# A helical minibinder against a bacterial amidase

The starting design was a 63-residue minibinder that laid two helices against a mostly helical face of a bacterial N-acetylmuramoyl-L-alanine amidase.

Target sequence: MNLRGLLFILFFSMFSQLYGDKLFTVIIDPGHGGNNIGATHGDILEKHLTLELSMRIKTFFDKHPLKNVSIHFTRTGDIDIPVKNRIEMIEKLKPDFFITIHFNSQKLLSTNRGFEIYYPPDKLSDNSDIKAKSYHKANLSFLYGTVFRDLFLKTNLYSVWKLPLNMFTQKHGFLLFDDTTVPGLLLEVAYVSSPEDRACIENPQFMNDTAWFIYEAIKHITKN

Starting binder: MDDEIKEILDKILDILFRIIERLNDKLYELLKNGGDAEEIKRLRRIVKILFELLEEVIKMKNQ

In silico complex, binder last:
């Protein structure tokens, strides 16, 4: 594509935005639930943390709705949703973006800590349609991921809670990435196995600051 | 770094973000619909260069 073609695409994109308001749909996927308790430490259960954070995100969107943004949740209660059903919900709705929320654990390395961001790899395939969908999904996932990575360093998570950004990388062999066609991120918010991270998790203001961070990242991605 | 320079870099990042997003969508449509092979090749190269530029601007801003 030559410079004239590039300039046309840019102009058309700007023009489209002025005259067409396309809905941007996001699925928030709180990990675990019901009998699938997730990682644990004492009374801390991952399934409760993921739900609490997701409901705080919902509260931010209810109070501060974004123009042309729709937020959906795979669960809003303490229920078990198997991975294949989460995949089915994502593929049926066909959102523009999904965020799956987890809390990490590494009992053998209890000093391991911090916020982690994972995105899907580009899938190698002989099938041209699968290859095209994987490439498009991987590029958008990475692009959206850079917003989370850059914004994280400017939030209370980093500056007040001293939560490090521990990982920003691809995740291979993750079924929500492998078996969906939609751009997505896996957020591992903190390590329940880490005493330092537990001090954050047990404070409701940390959960609120995390929800605000995710809300602000979506606001940036959607041009709000 | 000067706050005005940081603000300019933020605007550059937003522009790059939007260009990459649009070109990636165009590339997908070409791949899906069996578009011209040379146009696809050029667009893949452009998208790659823009991602590299995005990362460089992010590095500059965070110094």
């Amino acid at each position: 594509m030559n410079l004239r073609g590039l300039l046309f695409i840019l102009f058309f994109s700007m023009f489209s935005q002025l005259y067409g308001d396309k809905l941007f749909t996001v699925i928030i996927d709180p990990g675990h639930g019901g009998n699938n308790i997730g990682a644990t430490h004492g009374d801390i259960l991952e399934k409760h943390l993921t739900l609490e954070l997701s409901m705080r995100i919902k509260t931010f969107f209810d109070k501060h709705p974004l123009k042309n943004v729709s937020i959906h949740f795979t669960r809003t209660g303490d229920i078990d949703i198997p991975v294949k059903n989460r995949i089915e919900m994502i593929e049926k709705l066909k959102p523009d973006f999904f965020i799956t929320i987890h809390f990490n654990s590494q009992k053998l390395l209890s000093t391991n800590r911090g916020f982690e961001i994972y995105y899907p790899p580009d899938k190698l395939s002989d099938n041209s349609d699968i290859k095209a969908k994987s490439y498009h999904k991987a590029n958008l996932s990475f692009l959206y991921g850079t917003v989370f990575r850059d914004l994280f360093l400017k939030t209370n998570l980093y500056s007040v809670w001293k939560l490090p950004l521990n990982m920003f990388t691809q995740k291979h062999g993750f079924l929500l990435f492998d078996d969906t066609t939609v751009p997505g991120l896996l957020l591992e918010v903190a390590y329940v196995s880490s005493p330092e991270d537990r001090a954050c998790i047990e404070n409701p203001q940390f959960m609120n600051d995390t929800a605000w961070f995710i809300y602000e990242a979506i606001k940036h991605i959607t041009k709000n | 770094m000067d706050d005005e320079i940081k603000e300019i870099l933020d605007k550059i990042l937003d522009i790059l973000f939007r260009i990459i997003e649009r070109l990636n969508d165009k590339l997908y449509e070409l791949l899906k619909n069996g578009g011209d092979a040379e146009e696809i090749k050029r667009l893949r190269r452009i998208v790659k260069i823009l991602f590299e530029l995005l990362e460089e601007v992010i590095k500059m801003k965070n110094q």

Every structure here was predicted, and every statement about binding was inferred from those models, with nothing measured.

On the binder's first helix, Phe17 rested against the target's Leu143, Tyr144, Val147 and Ile221, while Asn24 hydrogen-bonded to target Asn139 and the backbone of His136. From the second helix, Arg44 leaned on target Tyr135, and Glu55 formed a salt bridge with target Arg149.

## Around target Tyr135 and Leu143

The first step put tryptophan in place of Leu27 and leucine in place of Ile58 in the binder. Leu27 had touched target Tyr135, while Ile58 had only grazed Thr146, Arg149 and Asp150. Predicted binding was improved, and this became the running best. Trp27 spread across target Ala132, Tyr135 and His136, and Leu58 settled against Asp150. The broad ring plausibly covered more surface, though this step alone could not separate the two mutations.

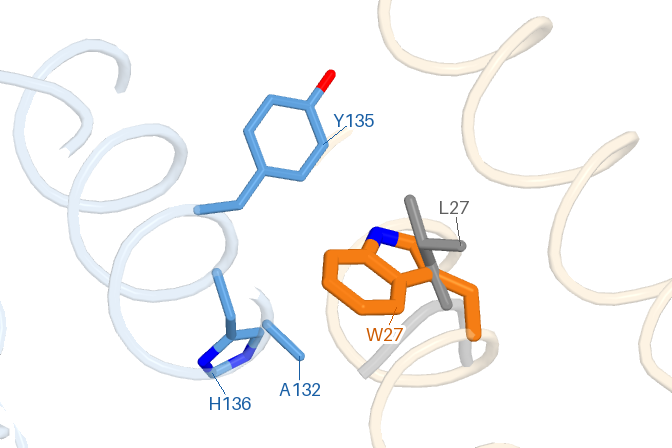
Tryptophan in place of binder Leu27, with the old side chain gray, the new one orange, and target Ala132, Tyr135 and His136 blue. In every panel, a dashed line is a polar contact in that particular model; the description keeps to bonds found in a majority of the models.

Next came alanine in place of binder Ile20, which lay against target Leu143. The mutation was predicted to be neutral, so isoleucine stayed. Alanine still reached Leu143, suggesting that this contact needed little bulk.

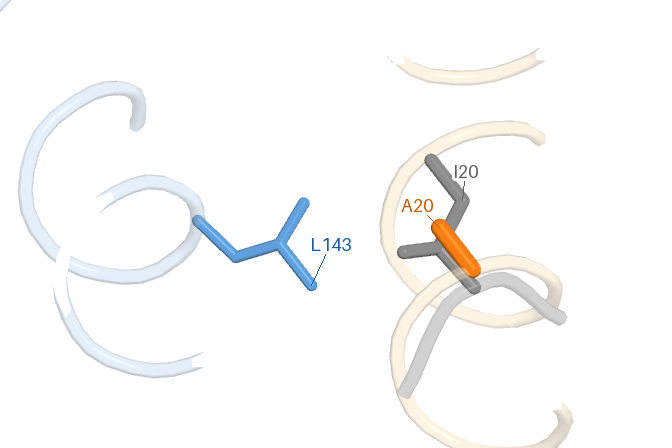
Alanine in place of binder Ile20, beside target Leu143.

Tryptophan was then tried in place of binder Arg44, the neighbor of target Tyr135. The modelled interaction got much weaker, and the mutation was dropped. The new ring touched both Tyr135 and Asn139 on the target, so the contacts did not explain the loss. Arginine's charge or flexibility may have mattered.

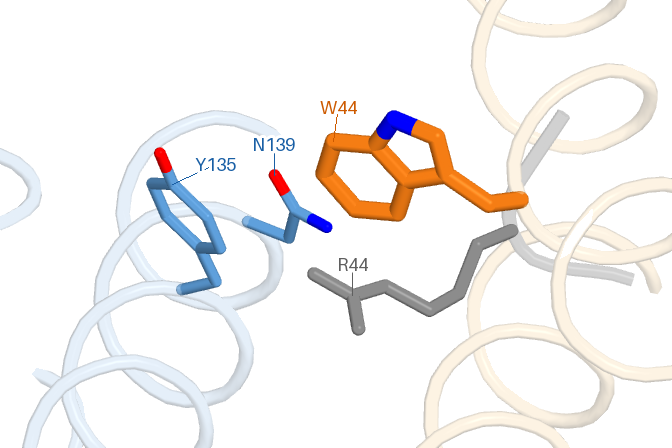
Tryptophan in place of binder Arg44, with target Tyr135 and Asn139.

The following step put asparagine in place of binder Trp27, whose ring covered target Ala132, Tyr135 and His136. Predicted binding was reduced, and tryptophan was retained. Asparagine merely brushed Tyr135, which supported the idea that this patch suited a large side chain able to lie across it.

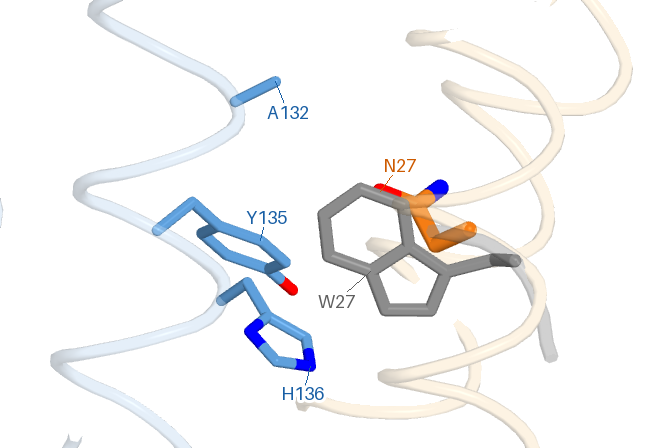
Asparagine in place of binder Trp27, with target Ala132, Tyr135 and His136.

## The stretch from target His136 to Arg149

Two binder mutations then arrived together: valine in place of Ile20, beside target Leu143, and leucine in place of Glu55, the partner of target Arg149. The pair was predicted to diminish binding greatly and was discarded. The binder could not be placed reliably, so no new contacts could be read. Leucine could not have formed the salt bridge, which was one possible cause, but neither mutation was tested alone.

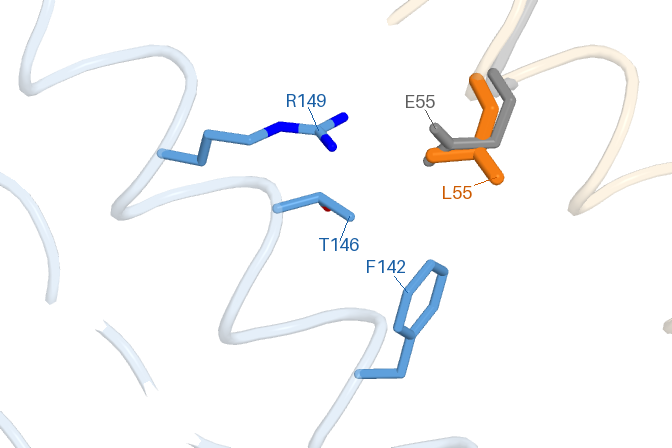
Leucine in place of binder Glu55, with target Phe142, Thr146 and Arg149.

Lysine went in place of binder Phe51, which had sat against target Asn139, Phe142 and Leu143. The modelled interaction got stronger, giving a new running best. Lys51 kept contact with Phe142 and hydrogen-bonded to Asn139. A hydrocarbon stem with a polar tip probably suited this mixed surface. The gain came even though binder Glu21 lost its hydrogen bond to target Tyr144 and binder Glu55 lost its salt bridge.

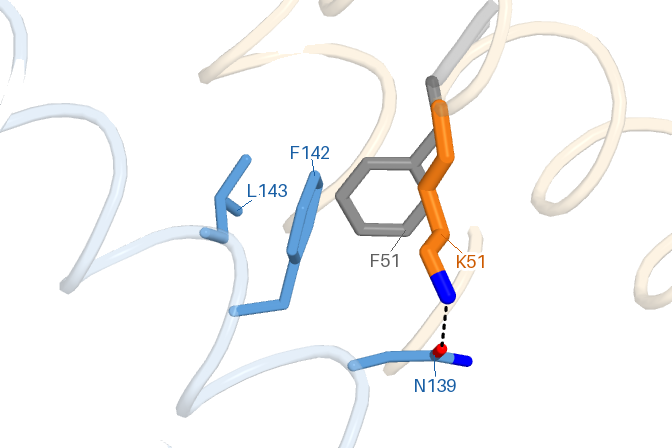
Lysine in place of binder Phe51, with target Asn139, Phe142 and Leu143.

Then came serine in place of binder Asn24, which nestled against target His136 and Asn139 and hydrogen-bonded to both. This variant was expected to be a much weaker binder and was set aside. Serine only skimmed target His136, Asn139 and Leu140. Although polar, it was apparently too short to make the bonds that the amide had made.

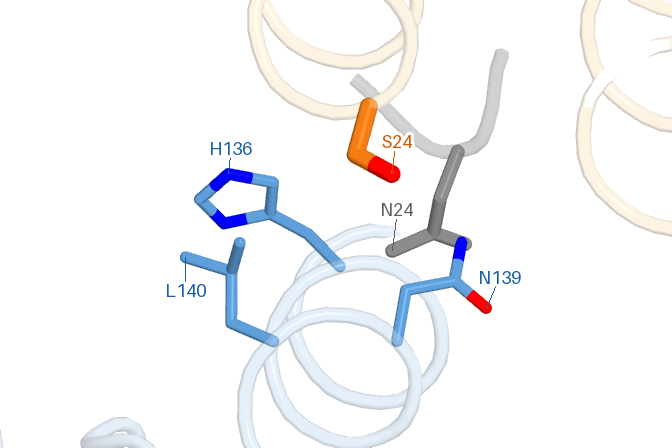
Serine in place of binder Asn24, with target His136, Asn139 and Leu140.

One position along, glutamate was tried in place of binder Asp25, a hydrogen-bond partner of target His136. Predicted binding was unchanged, and aspartate remained. Glutamate preserved the bond and lay more fully against His136, so either length of acid seemed to serve.

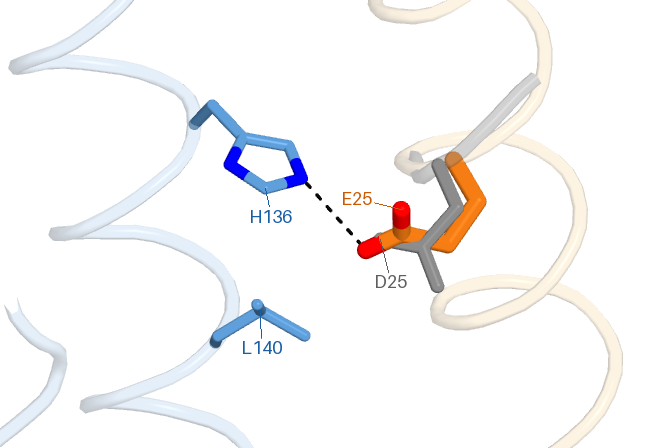
Glutamate in place of binder Asp25, with target His136 and Leu140.

## The nonpolar patch around target Leu143

The next step placed tyrosine in place of binder Leu54, which touched target Thr146. It was predicted to be strongly deleterious and was not kept. Tyrosine reached target Leu143 and hydrogen-bonded to Thr146, but elsewhere binder Asp10, Arg44 and Leu58 lost their respective contacts with target Lys154, Tyr135 and Arg149. Making room for the ring may have shifted the binder at the expense of the wider interface.

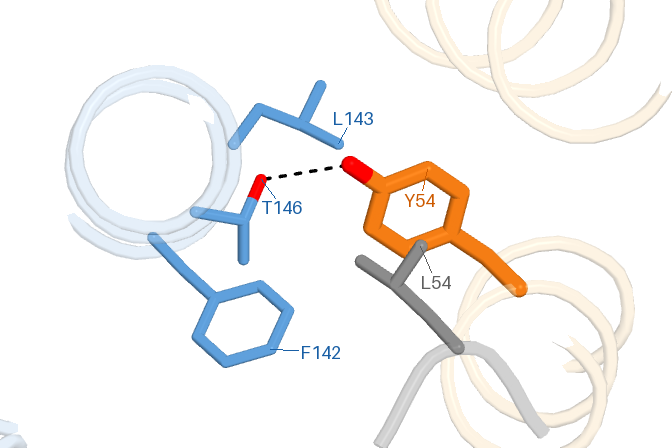
Tyrosine in place of binder Leu54, with target Phe142, Leu143 and Thr146.

Serine was tried in place of binder Ile20, still resting on target Leu143. The modelled interaction held about steady, leaving the running best as it was. Serine also touched Leu143, another sign that a small side chain could suffice there.

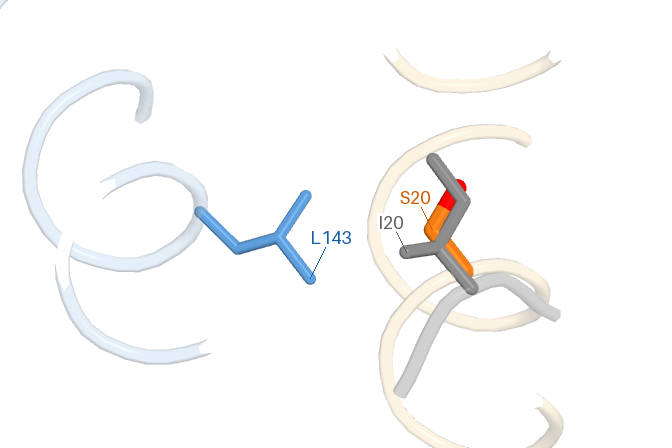
Serine in place of binder Ile20, beside target Leu143.

Threonine then went in place of binder Phe17, which at this point contacted target Leu143, Tyr144 and Val147. The mutation was predicted to diminish binding, so phenylalanine stayed. Threonine retained only Leu143, probably because a short, partly polar side chain could not span the hydrophobic patch.

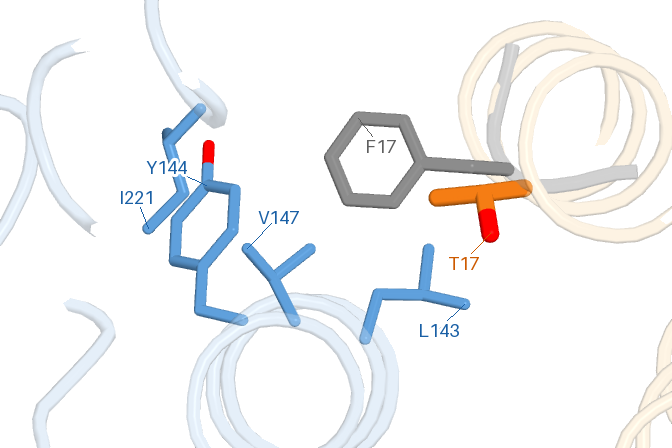
Threonine in place of binder Phe17, with target Leu143, Tyr144, Val147 and Ile221.

Another step combined glutamate in place of binder Phe17, on that same patch, with methionine in place of binder Arg18, which lay against the similarly charged target Lys223. Predicted binding was sharply reduced, and both were dropped. No trustworthy bound arrangement emerged. Putting a charge on a nonpolar surface was a likely cost, although methionine's share remained unknown.

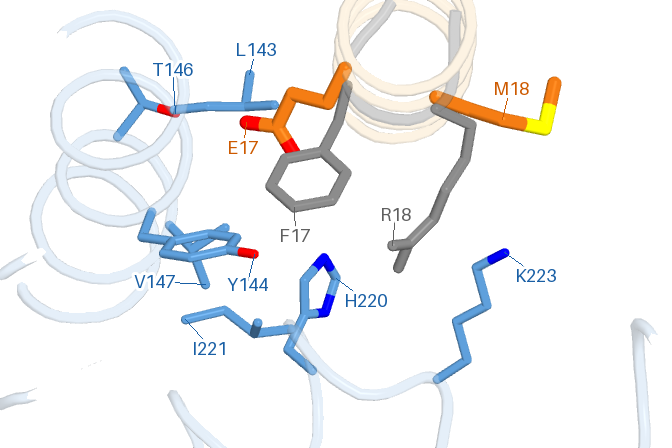
Glutamate in place of binder Phe17 and methionine in place of Arg18, laid onto the earlier design's pose, with target Leu143, Tyr144, Thr146, Val147, His220, Ile221 and Lys223.

Next was valine in place of binder Glu21, which now leaned on target Leu143. This was predicted to boost binding and was carried forward. Val21 met target Leu140, and binder Phe17 regained its contact with target Ile221. With the glutamate's hydrogen bond already gone, a compact nonpolar residue probably suited the neighboring leucines better.

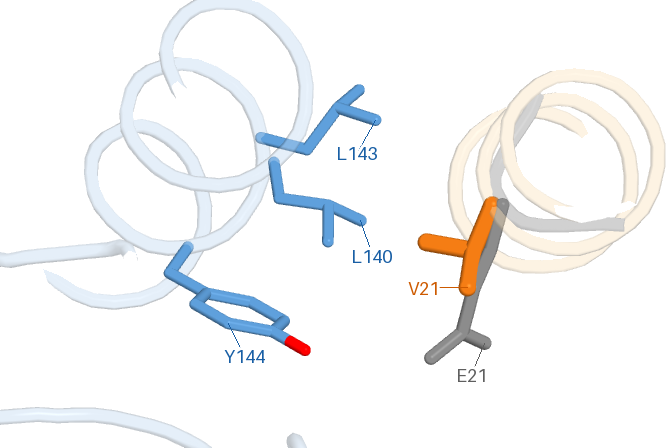
Valine in place of binder Glu21, with target Leu140, Leu143 and Tyr144.

Alanine was then tried again in place of binder Ile20, against target Leu143. This time it was predicted to be beneficial, and it joined the running best. Ala20 kept that contact, while binder Leu13 and Leu58 came against target Asp150 and some packing elsewhere was lost. The smaller residue may have let the helices settle differently now that Lys51 and Val21 were present. The same mutation had been neutral before, so its effect appeared to depend on its surroundings.

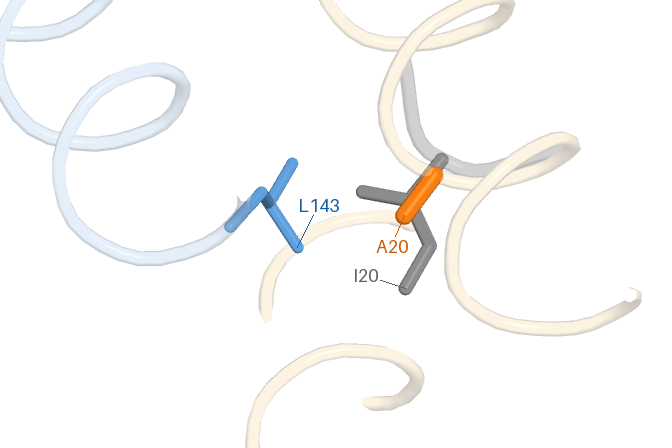
Alanine in place of binder Ile20, next to target Leu143.

## Beside target Arg149

Aspartate went in place of binder Glu55, which by then had recovered its salt bridge with target Arg149. Predicted binding was essentially unchanged, and glutamate stayed. Aspartate formed the same bridge, suggesting that the extra reach was unnecessary.

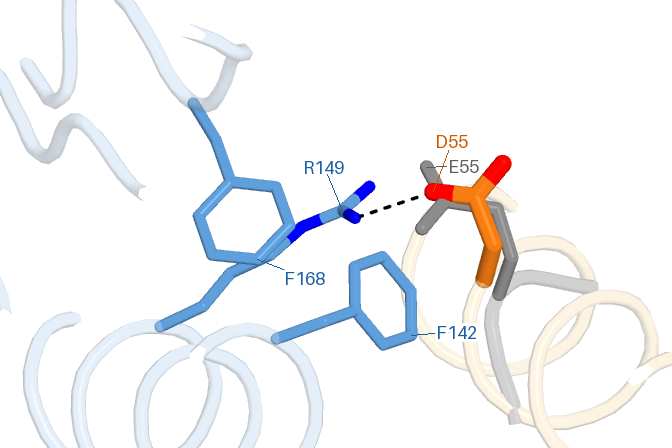
Aspartate in place of binder Glu55, with target Phe142, Arg149 and Phe168.

## The whole interface

The best design overall carried Ala20, Val21, Trp27, Lys51 and Leu58. It was expected to be a far stronger binder than the starting design, and its interface was modelled with confidence.

Final binder: MDDEIKEILDKILDILFRIAVRLNDKWYELLKNGGDAEEIKRLRRIVKILKELLEEVLKMKNQ

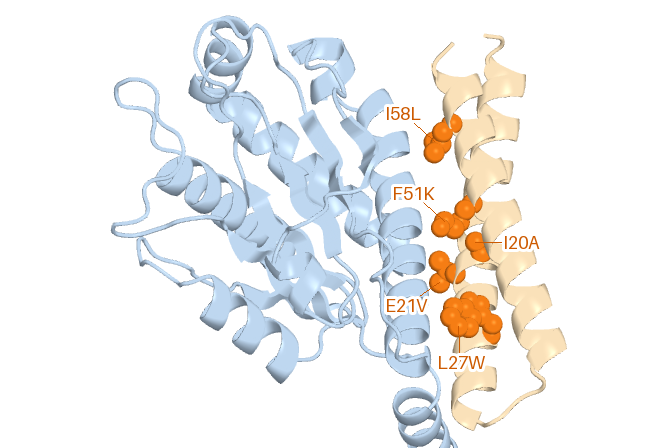
The final complex, with the target pale blue, the binder pale orange, and side chains that differ from the start as orange spheres.

On the binder's first helix, the predictions favored large aromatics at position 17, over the target's hydrophobic patch, and at position 27, across target Ala132, Tyr135 and His136. Between them, they favored asparagine at 24 for its hydrogen bonds, a compact nonpolar residue at 21 and, in that setting, alanine at 20. On the second helix, they preferred lysine at 51, reaching target Asn139 and Phe142. Either acid served at binder positions 25 and 55.

The predictions argued against short polar replacements at binder positions 17, 24 and 27, and against bulky aromatics at 44 and 54, even where those added local contacts. Paired mutations that put a charge at 17 or removed the acid at 55 were also disfavored, though the individual effects remained unresolved.